The target is a DUF3168 domain-containing protein from Halomonas, possibly just one domain of it: MITDFYYICSQSSELQALLNDSNNDIKIFPILAPQGTGYPYIKYQTISVTTYSLLAHDDVADQVRVQVDIFAKKYSDTTSIAKEIRKTFKDLAKVEFRFEDFDNTALVYRYSLEIQFIQDVDFT

The starting binder is a helical miniprotein of 89 residues: NIVNQIKYVLEMSDEELDEYIREVGDERAVAADMESILEVLERFIDEFSEEDYRRFAKKISYLEKRFDEPFRRFKRRVERVIREARRRR

Structure prediction before any mutation:
């Protein structure tokens, strides 16, 4: 689930261009970014898992909602990254805006998205 | 590199773990994140140290104490992964 988000993003040359550090490592971190991580970067985490069964079937599907937070010193960097995420996941998941805020102490914008994956479970 | 990113998570302090739990507020979502970490730990046994597994086990024990049921069964799976990691060394 969170590893799927990481791997999908890591395959995008456009996201690499926006998010790579000086070592060409993409700055996308599950749960917690290391202290001192340079901007921009992404932090993401699961915020809910909902399991449901389809009528007349033993099919089980999970809806997994992932919070994706973009941190940047310029607002335009957050919207550029968010736009590229929407392109990357266009045919893979539903992407919704959650909220945005600004940390007046760190002088950093946060732009938060929710990505919704549907995972079907095969039955025997 | 997902292995390096997971190593940062394993180094979380108790205070950082508590803040994460508060931000999520859903024990099933916390369990889903821990399951994803465990999958990486299982897949890449040679990339993680004994300390990495100890740190993860400590976090699972904390989560079991706080949330009980989803992490009780998870703990047995973690114990199996630790045994496998020790066998390979």
């Amino acid at each position: 689930m969170i590893t799927d988000f990481y791997y999908i993003c890591s395959q995008s040359s456009e996201l690499q261009a926006l998010l790579n550090d000086s070592n060409n490592d993409i700055k996308i971190f599950p749960i917690l970014a290391p202290q001192g991580t340079g901007y921009p970067y992404i932090k993401y985490q699961t915020i809910s898992v909902t399991t449901y069964s389809l009528l007349a079937h033993d099919d089980v599907a999970d809806q997994v909602r992932v919070q994706v937070d973009i941190f940047a010193k310029k607002y335009s960097d957050t919207t550029s990254i968010a736009k590229e995420i929407r392109k990357t996941f266009k045919d893979l998941a539903k992407v919704e805006f959650r909220f945005e805020d600004f940390d007046n102490t760190a002088l950093v914008y946060r732009y938060s998205l929710e990505i919704q994956f549907i995972q079907d479970v095969d039955f025997t | 590199n997902i292995v390096n990113q997971i190593k940062y998570v394993l180094e979380m302090s108790d205070e950082e773990l508590d803040e994460y739990i508060r931000e999520v507020g859903d024990e099933r979502a916390v369990a889903a994140d821990m399951e994803s970490i465990l999958e990486v730990l299982e897949r890449f046994i040679d990339e993680f140290s004994e300390e990495d597994y100890r740190r993860f086990a400590k976090k699972i024990s904390y989560l079991e104490k706080r949330f009980d049921e989803p992490f009780r069964r998870f703990k047995r799976r973690v114990e199996r992964v630790i045994r496998e990691a020790r066998r390979r060394r």

The site on the target spans a helix bearing I2 and Y6, a stretch from I26 to Q35 that includes the nonpolar F29, P30 and I31, and a strand running from K43 to V49. All structures here are computed, and whether binding rises or falls is likewise a prediction that no measurement has checked. Each trial edits the best binder so far, called the incumbent.

## Trial 1: Y8N

Y8, in the binder's first helix, rests against target P34. What does Y8N do?

The modelled interaction is about as strong as before, so the starting design stays. N8 still meets P34 and adds a hydrogen bond to the backbone of target L32, which may offset losing the ring.

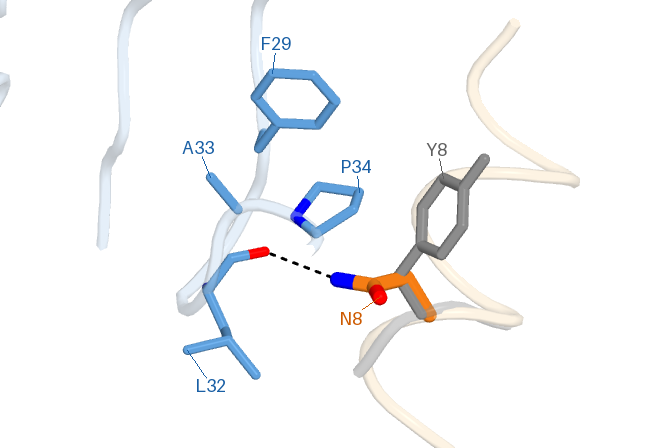
Y8N near target L32 and P34, with the old side chain gray, the new one orange and target residues blue. In every panel, a dashed line is a polar contact in that particular model; the description keeps to bonds found in a majority of the models.

## Trial 2: R28M, D33Q, F44M

In the binder's third helix, R28 grazes target V49 and T50, while D33 lies against target I2, I31 and T46, hydrogen-bonding to both the side chain and backbone of T46. Loop residue F44 has no lasting partner. How do R28M, D33Q and F44M fare?

This variant is expected to be a weaker binder. Neither methionine settles against the target, and Q33 keeps only I31 and the backbone bond. The thinner contact at 33 is a plausible cause, though it is not isolated.

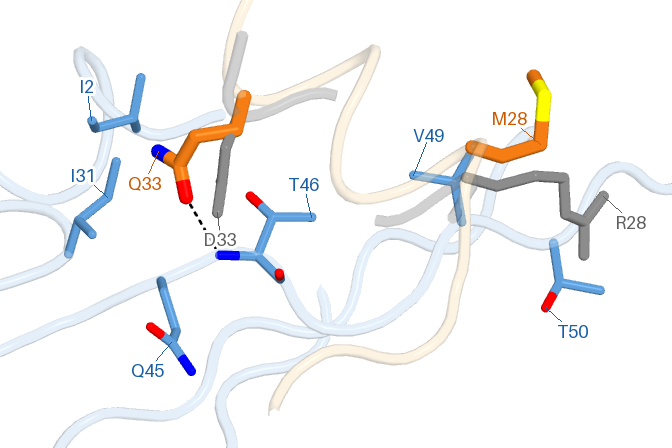
D33Q and R28M with target I2, I31, T46, V49 and T50.

## Trial 3: I2V

The binder's I2, in the first helix, leans on target Y6. What follows from I2V?

Predicted binding hardly moves, and the incumbent stands. V2 still reaches Y6, so the missing carbon apparently contributed little.

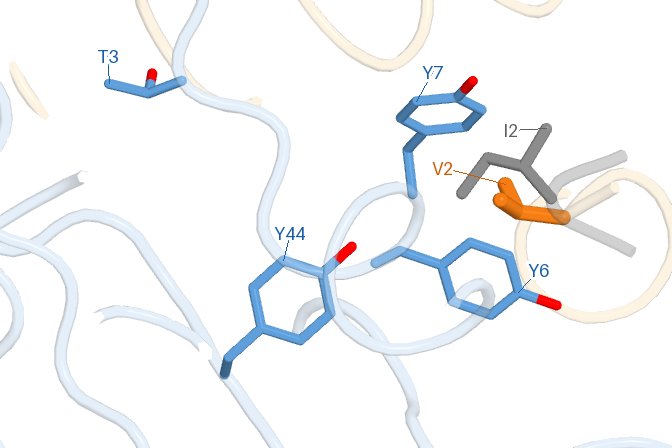
I2V beside target T3, Y6 and Y7.

## Trial 4: Q5Y

Q5, also in the first helix, touches target Y6, F29 and P30. How does Q5Y compare?

The modelled interaction gets stronger, and Q5Y is carried forward. Y5 keeps those partners, adds target I28 and hydrogen-bonds to the backbone of target I26. Tyrosine probably suits this spot because its ring covers nonpolar surface while its hydroxyl can reach a backbone group. Nearby, binder I2 gains target P30 as V9 loses it, and Y8 gains target L32 and a bond to the Q35 backbone.

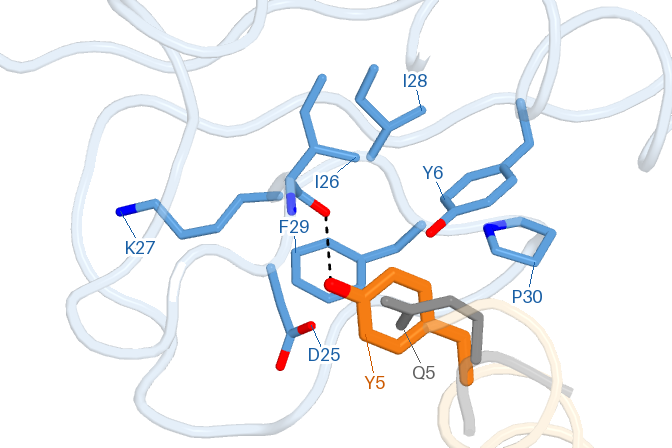
Q5Y with target Y6 and I26 through P30.

## Trial 5: E23D, V24Y, R28H

In the second helix, E23 forms a salt bridge with target K43 and a hydrogen bond with Q45, close to the like-charged D69. V24 also touches target Q45. R28 now hydrogen-bonds to target T51 and the V49 backbone and pairs with D62. What comes of E23D, V24Y and R28H?

A much weaker binder is expected, with no reliable placement on the target. Shorter side chains at 23 and 28 may miss their charged partners, or tyrosine may crowd Q45; the trial cannot separate these.

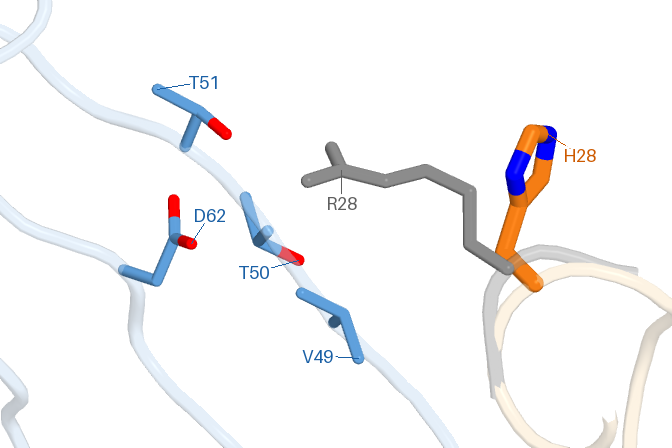
R28H, overlaid on the incumbent's pose, near target V49, T51 and D62.

## Trial 6: Y8N

Y8 now contacts target L32, A33 and P34 and bonds to the Q35 backbone. What does Y8N do in this setting?

Again the modelled interaction is essentially unchanged, and Y8 stays. N8 touches P34 and bonds to the L32 backbone, while binder I2 loses target P30. The aromatic ring at 8 seems dispensable.

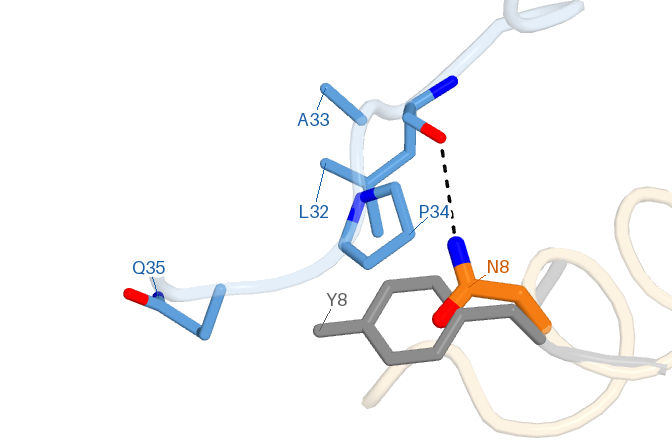
Y8N alongside target L32 through Q35.

## Trial 7: E23D, A29V, A32H

E23 engages target K43 and Q45. In the third helix, A29 sits on target T46 and I47, and A32 brushes T46 and V49. What is the effect of E23D, A29V and A32H?

The modelled interaction gets much weaker. V29 adds target S48 and H32 meets target M1 and V49, but D23 loses the salt bridge and R28 lets go of target V49 and T51. The added bulk may disturb how the helix lies on the strand, and aspartate seems too short for K43.

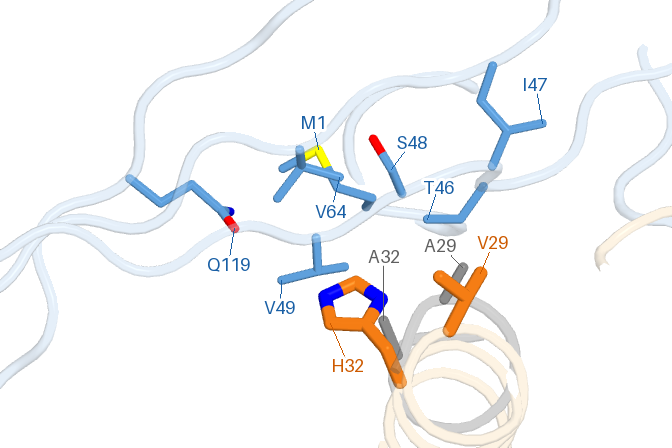
A29V and A32H with target M1 and T46 through V49.

## Trial 8: I2L, A29P, R73K

Binder I2 touches target Y6 and P30, A29 touches target T46 and I47, and R73, in the fifth helix, has no regular partner. Where do I2L, A29P and R73K lead?

They give what is expected to be a stronger binder, and all three enter the incumbent. L2 adds target T3 and Y7, P29 adds target S48, and K73 stays out of contact. Leucine may spread better over the target helix, and proline is often tolerated near the start of a helix, but neither can be credited separately.

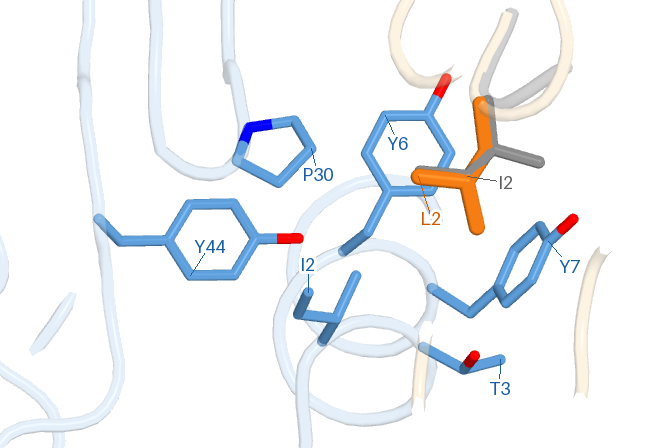
I2L among target T3, Y6, Y7 and P30.

## Trial 9: D33Q, E35V, S36Y

Along the third helix, D33 bonds twice to target T46, E35 has no steady partner, and S36 touches target I2. What happens with D33Q, E35V and S36Y?

Predicted strength stays roughly level, so the incumbent is kept. Q33 again loses target I2 and one T46 bond. However, V35 reaches target V121 and F123, and Y36 keeps I2 while touching and hydrogen-bonding to target Y44. With smaller shifts elsewhere, gains and losses may cancel.

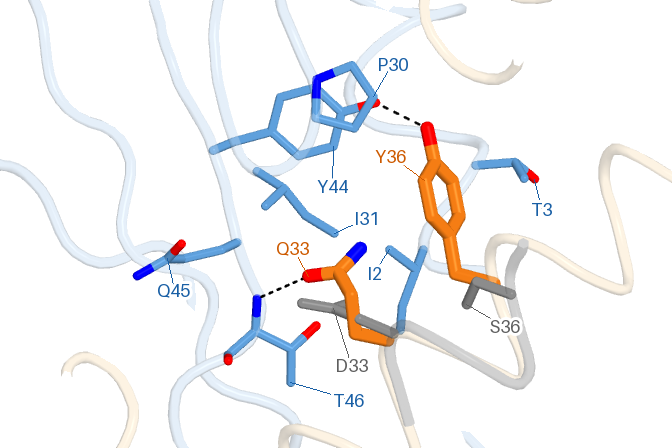
D33Q and S36Y near target I2, I31, Y44 and T46.

## Trial 10: A32L

A32 makes only glancing contact with target T46 and V49. How does A32L alone turn out?

The modelled interaction becomes far weaker, and no dependable pose emerges. Alanine's light contact probably reflects a tight space where the helix passes the strand, a reading that also fits the earlier histidine variant.

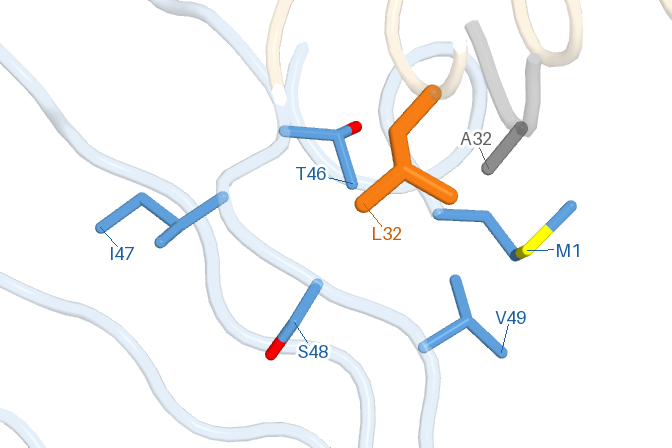
A32L facing target M1, T46 and V49.

## Trial 11: Y8D, V9T, R43I

Y8 touches target P34, its neighbor V9 touches target I31, and R43, in the third helix, skims target T3. What do Y8D, V9T and R43I bring?

The result is expected to be a far weaker binder, and its position is uncertain. Since asparagine was tolerated at 8, losing that ring is an unlikely explanation. A new charge there, or a polar threonine against I31, could be costly, though R43I may also matter.

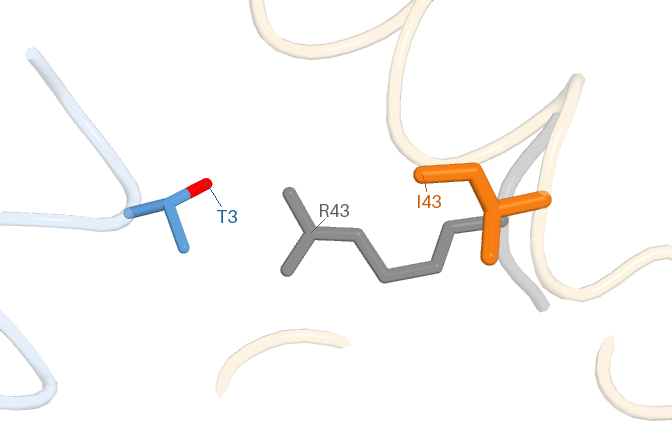
R43I, overlaid on the incumbent's pose, near target T3.

## Trial 12: E27P

E27, early in the third helix, has no sustained contact with the target. What is the consequence of E27P?

The modelled interaction weakens sharply, leaving no trustworthy pose. Contacts do not explain this. Proline restricts the backbone and may distort the approach to binder R28 and P29.

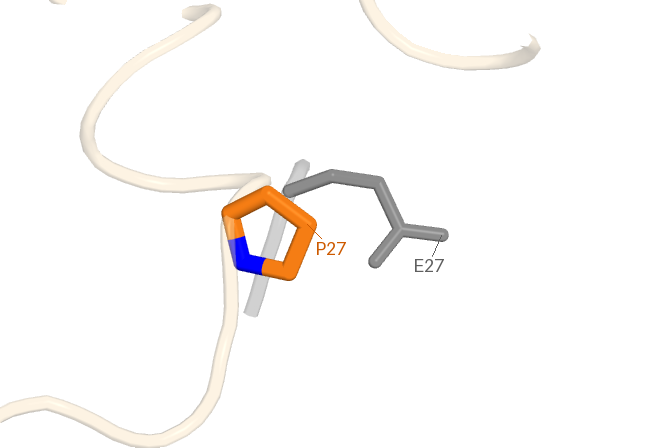
E27P overlaid on the incumbent's pose, with no target residue near enough to draw.

## Trial 13: L2K, Y5L, Y20L

L2 covers target T3, Y6, Y7 and P30. Y5 covers target Y6 and I28 through P30 and bonds to the I26 backbone. Y20, in the second helix, meets target I31 and Q45. How do L2K, Y5L and Y20L perform?

A far weaker binder is expected, and the model cannot place it with confidence. Lysine brings charge to a largely nonpolar patch, and the leucines lack tyrosine's reach and hydroxyl. Any of these could contribute.

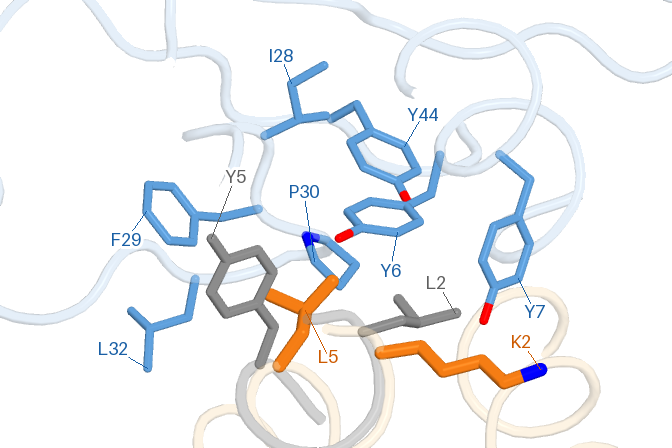
Y5L and L2K, overlaid on the incumbent's pose, near target Y6, Y7, F29 and P30.

## Trial 14: L2F, D33V, R43L

L2 lies on the target helix and P30, D33 bonds to target T46, and R43 just reaches target T3. What results from L2F, D33V and R43L?

The modelled interaction is much weaker, with no convincing pose. Valine's side chain cannot make aspartate's hydrogen bonds, and phenylalanine may be too large at 2, but the blame cannot be assigned.

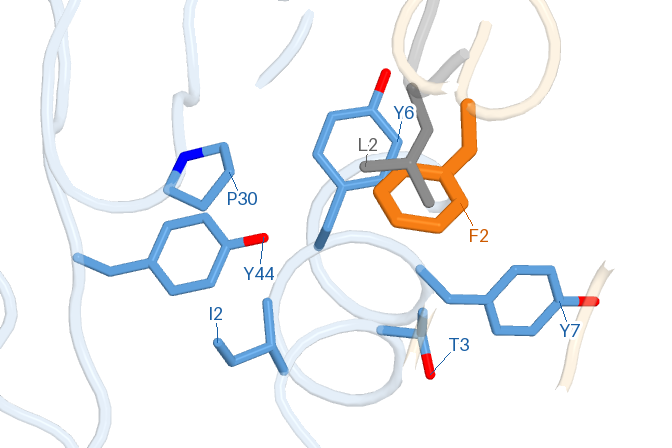
L2F beside target T3, Y6, Y7 and P30.

## Trial 15: Y5N

Y5 spans target Y6, I28, F29 and P30, with its bond to the I26 backbone. What does Y5N do by itself?

The variant is expected to be a much weaker binder. It adopts a different pose, with N5 touching target V60 and bonding to the backbone of D59 and V60. Asparagine is probably too short and polar to cover the original patch, which the longer glutamine could still reach.

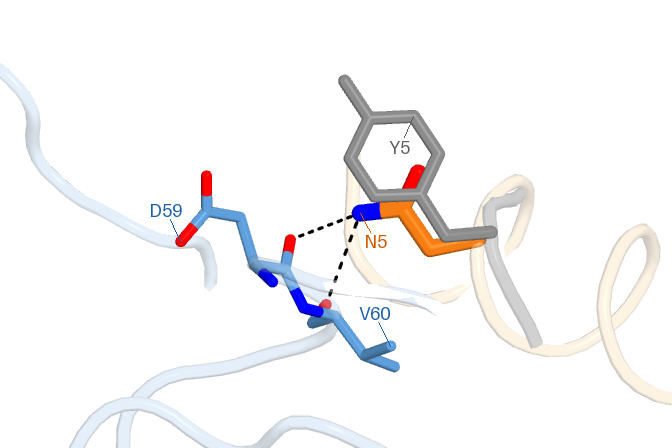
Y5N near target D59 and V60, with the incumbent overlaid on the variant's pose.

## Trial 16: Y8H, D33Q, S36H

Y8 rests on target P34, D33 on target I2, I31 and T46, and S36 on target I2. How do Y8H, D33Q and S36H compare with the incumbent?

The modelled interaction gets far weaker, and the pose is unresolved. D33Q was tolerated alongside V35 and Y36, so perhaps histidine at 36 cannot compensate as that pair may have. Y8H could also play a part.

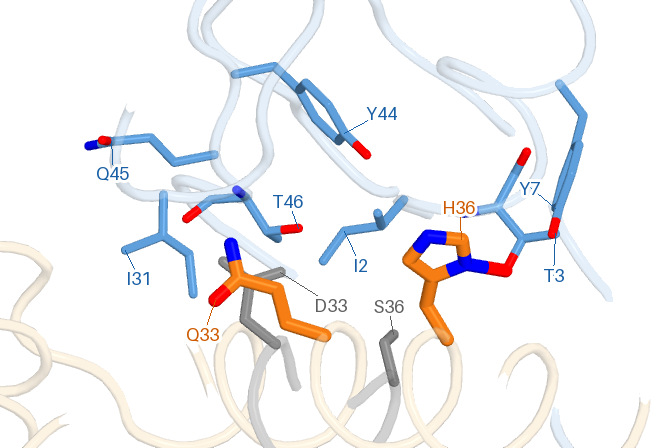
D33Q and S36H near target I2, I31, Y44 and T46.

## Trial 17: Y5V, V9L, V24S

Y5 occupies the patch around target F29, V9 touches target I31, and V24 touches target Q45. What is the outcome of Y5V, V9L and V24S?

Expect a weaker binder. L9 keeps I31 and S24 hydrogen-bonds to Q45, but V5 retains only F29 and P30, and binder L2 loses target P30. New bonds from the binder's first two backbone positions to target Y6 evidently do not compensate. Reduced coverage at 5 is the likeliest cause, though not isolated here.

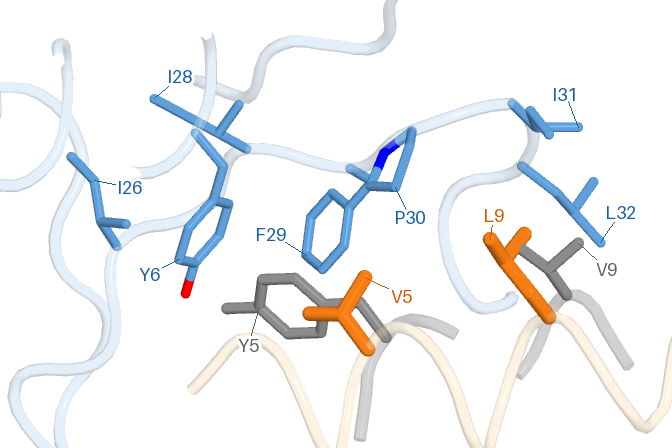
Y5V and V9L with target Y6, I28, F29, P30 and I31.

## Trial 18: N1S, A32L, D33Q

N1, at the binder's tip, grazes target Y6 and D25. A32 lightly meets target T46 and V49, and D33 bonds to T46. What do N1S, A32L and D33Q do together?

The modelled interaction is far weaker, without a credible pose. A32L did the same alone, so it could account for this, and the other edits do not rescue it.

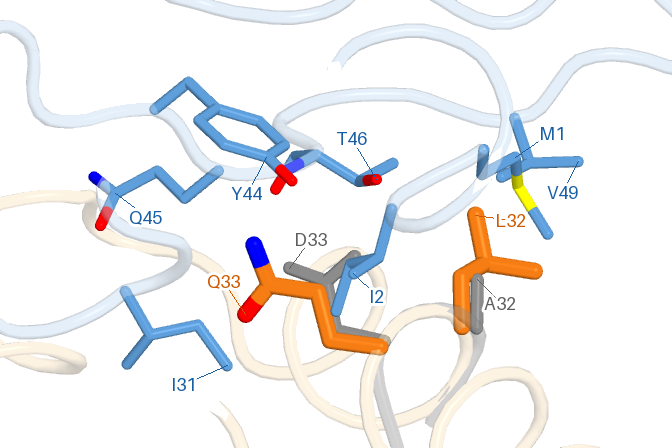
D33Q and A32L, overlaid on the incumbent's pose, near target I31, T46 and V49.

## The resulting design

The best design comes from trial 8 and carries I2L, Q5Y, A29P and R73K: NLVNYIKYVLEMSDEELDEYIREVGDERPVAADMESILEVLERFIDEFSEEDYRRFAKKISYLEKRFDEPFRKFKRRVERVIREARRRR

It is expected to be a stronger binder than the starting design, and its interface is modelled with confidence.

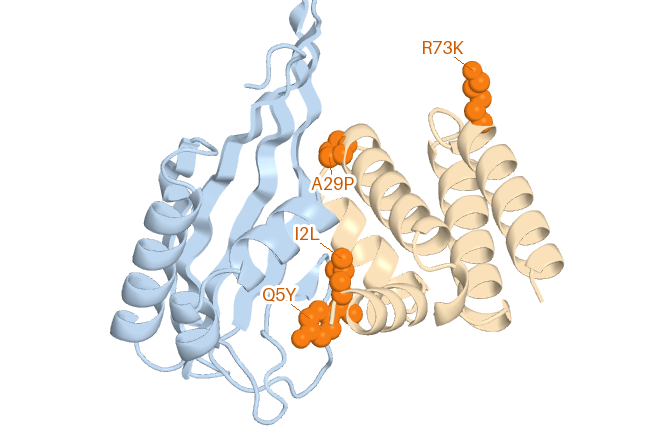
The final complex, with the target pale blue, the binder pale orange and side chains changed from the start as orange spheres.

## What this target favors

The predictions most clearly favor tyrosine at binder position 5, covering target Y6 and I28 through P30 and bonding to the I26 backbone. Leucine at 2 and proline at 29 are favored as part of a group, extending contact with the target helix and strand respectively. V9 and Y20 cover target I31, while position 8 accepts either tyrosine or asparagine.

On the polar side, the predictions support keeping E23, long enough to reach target K43, and D33, with its two bonds to target T46, although neither is edited alone. They favor a small residue such as alanine at 32. The clearest things to avoid are leucine at 32, asparagine at 5 and proline at 27, each of which is enough to weaken predicted binding greatly.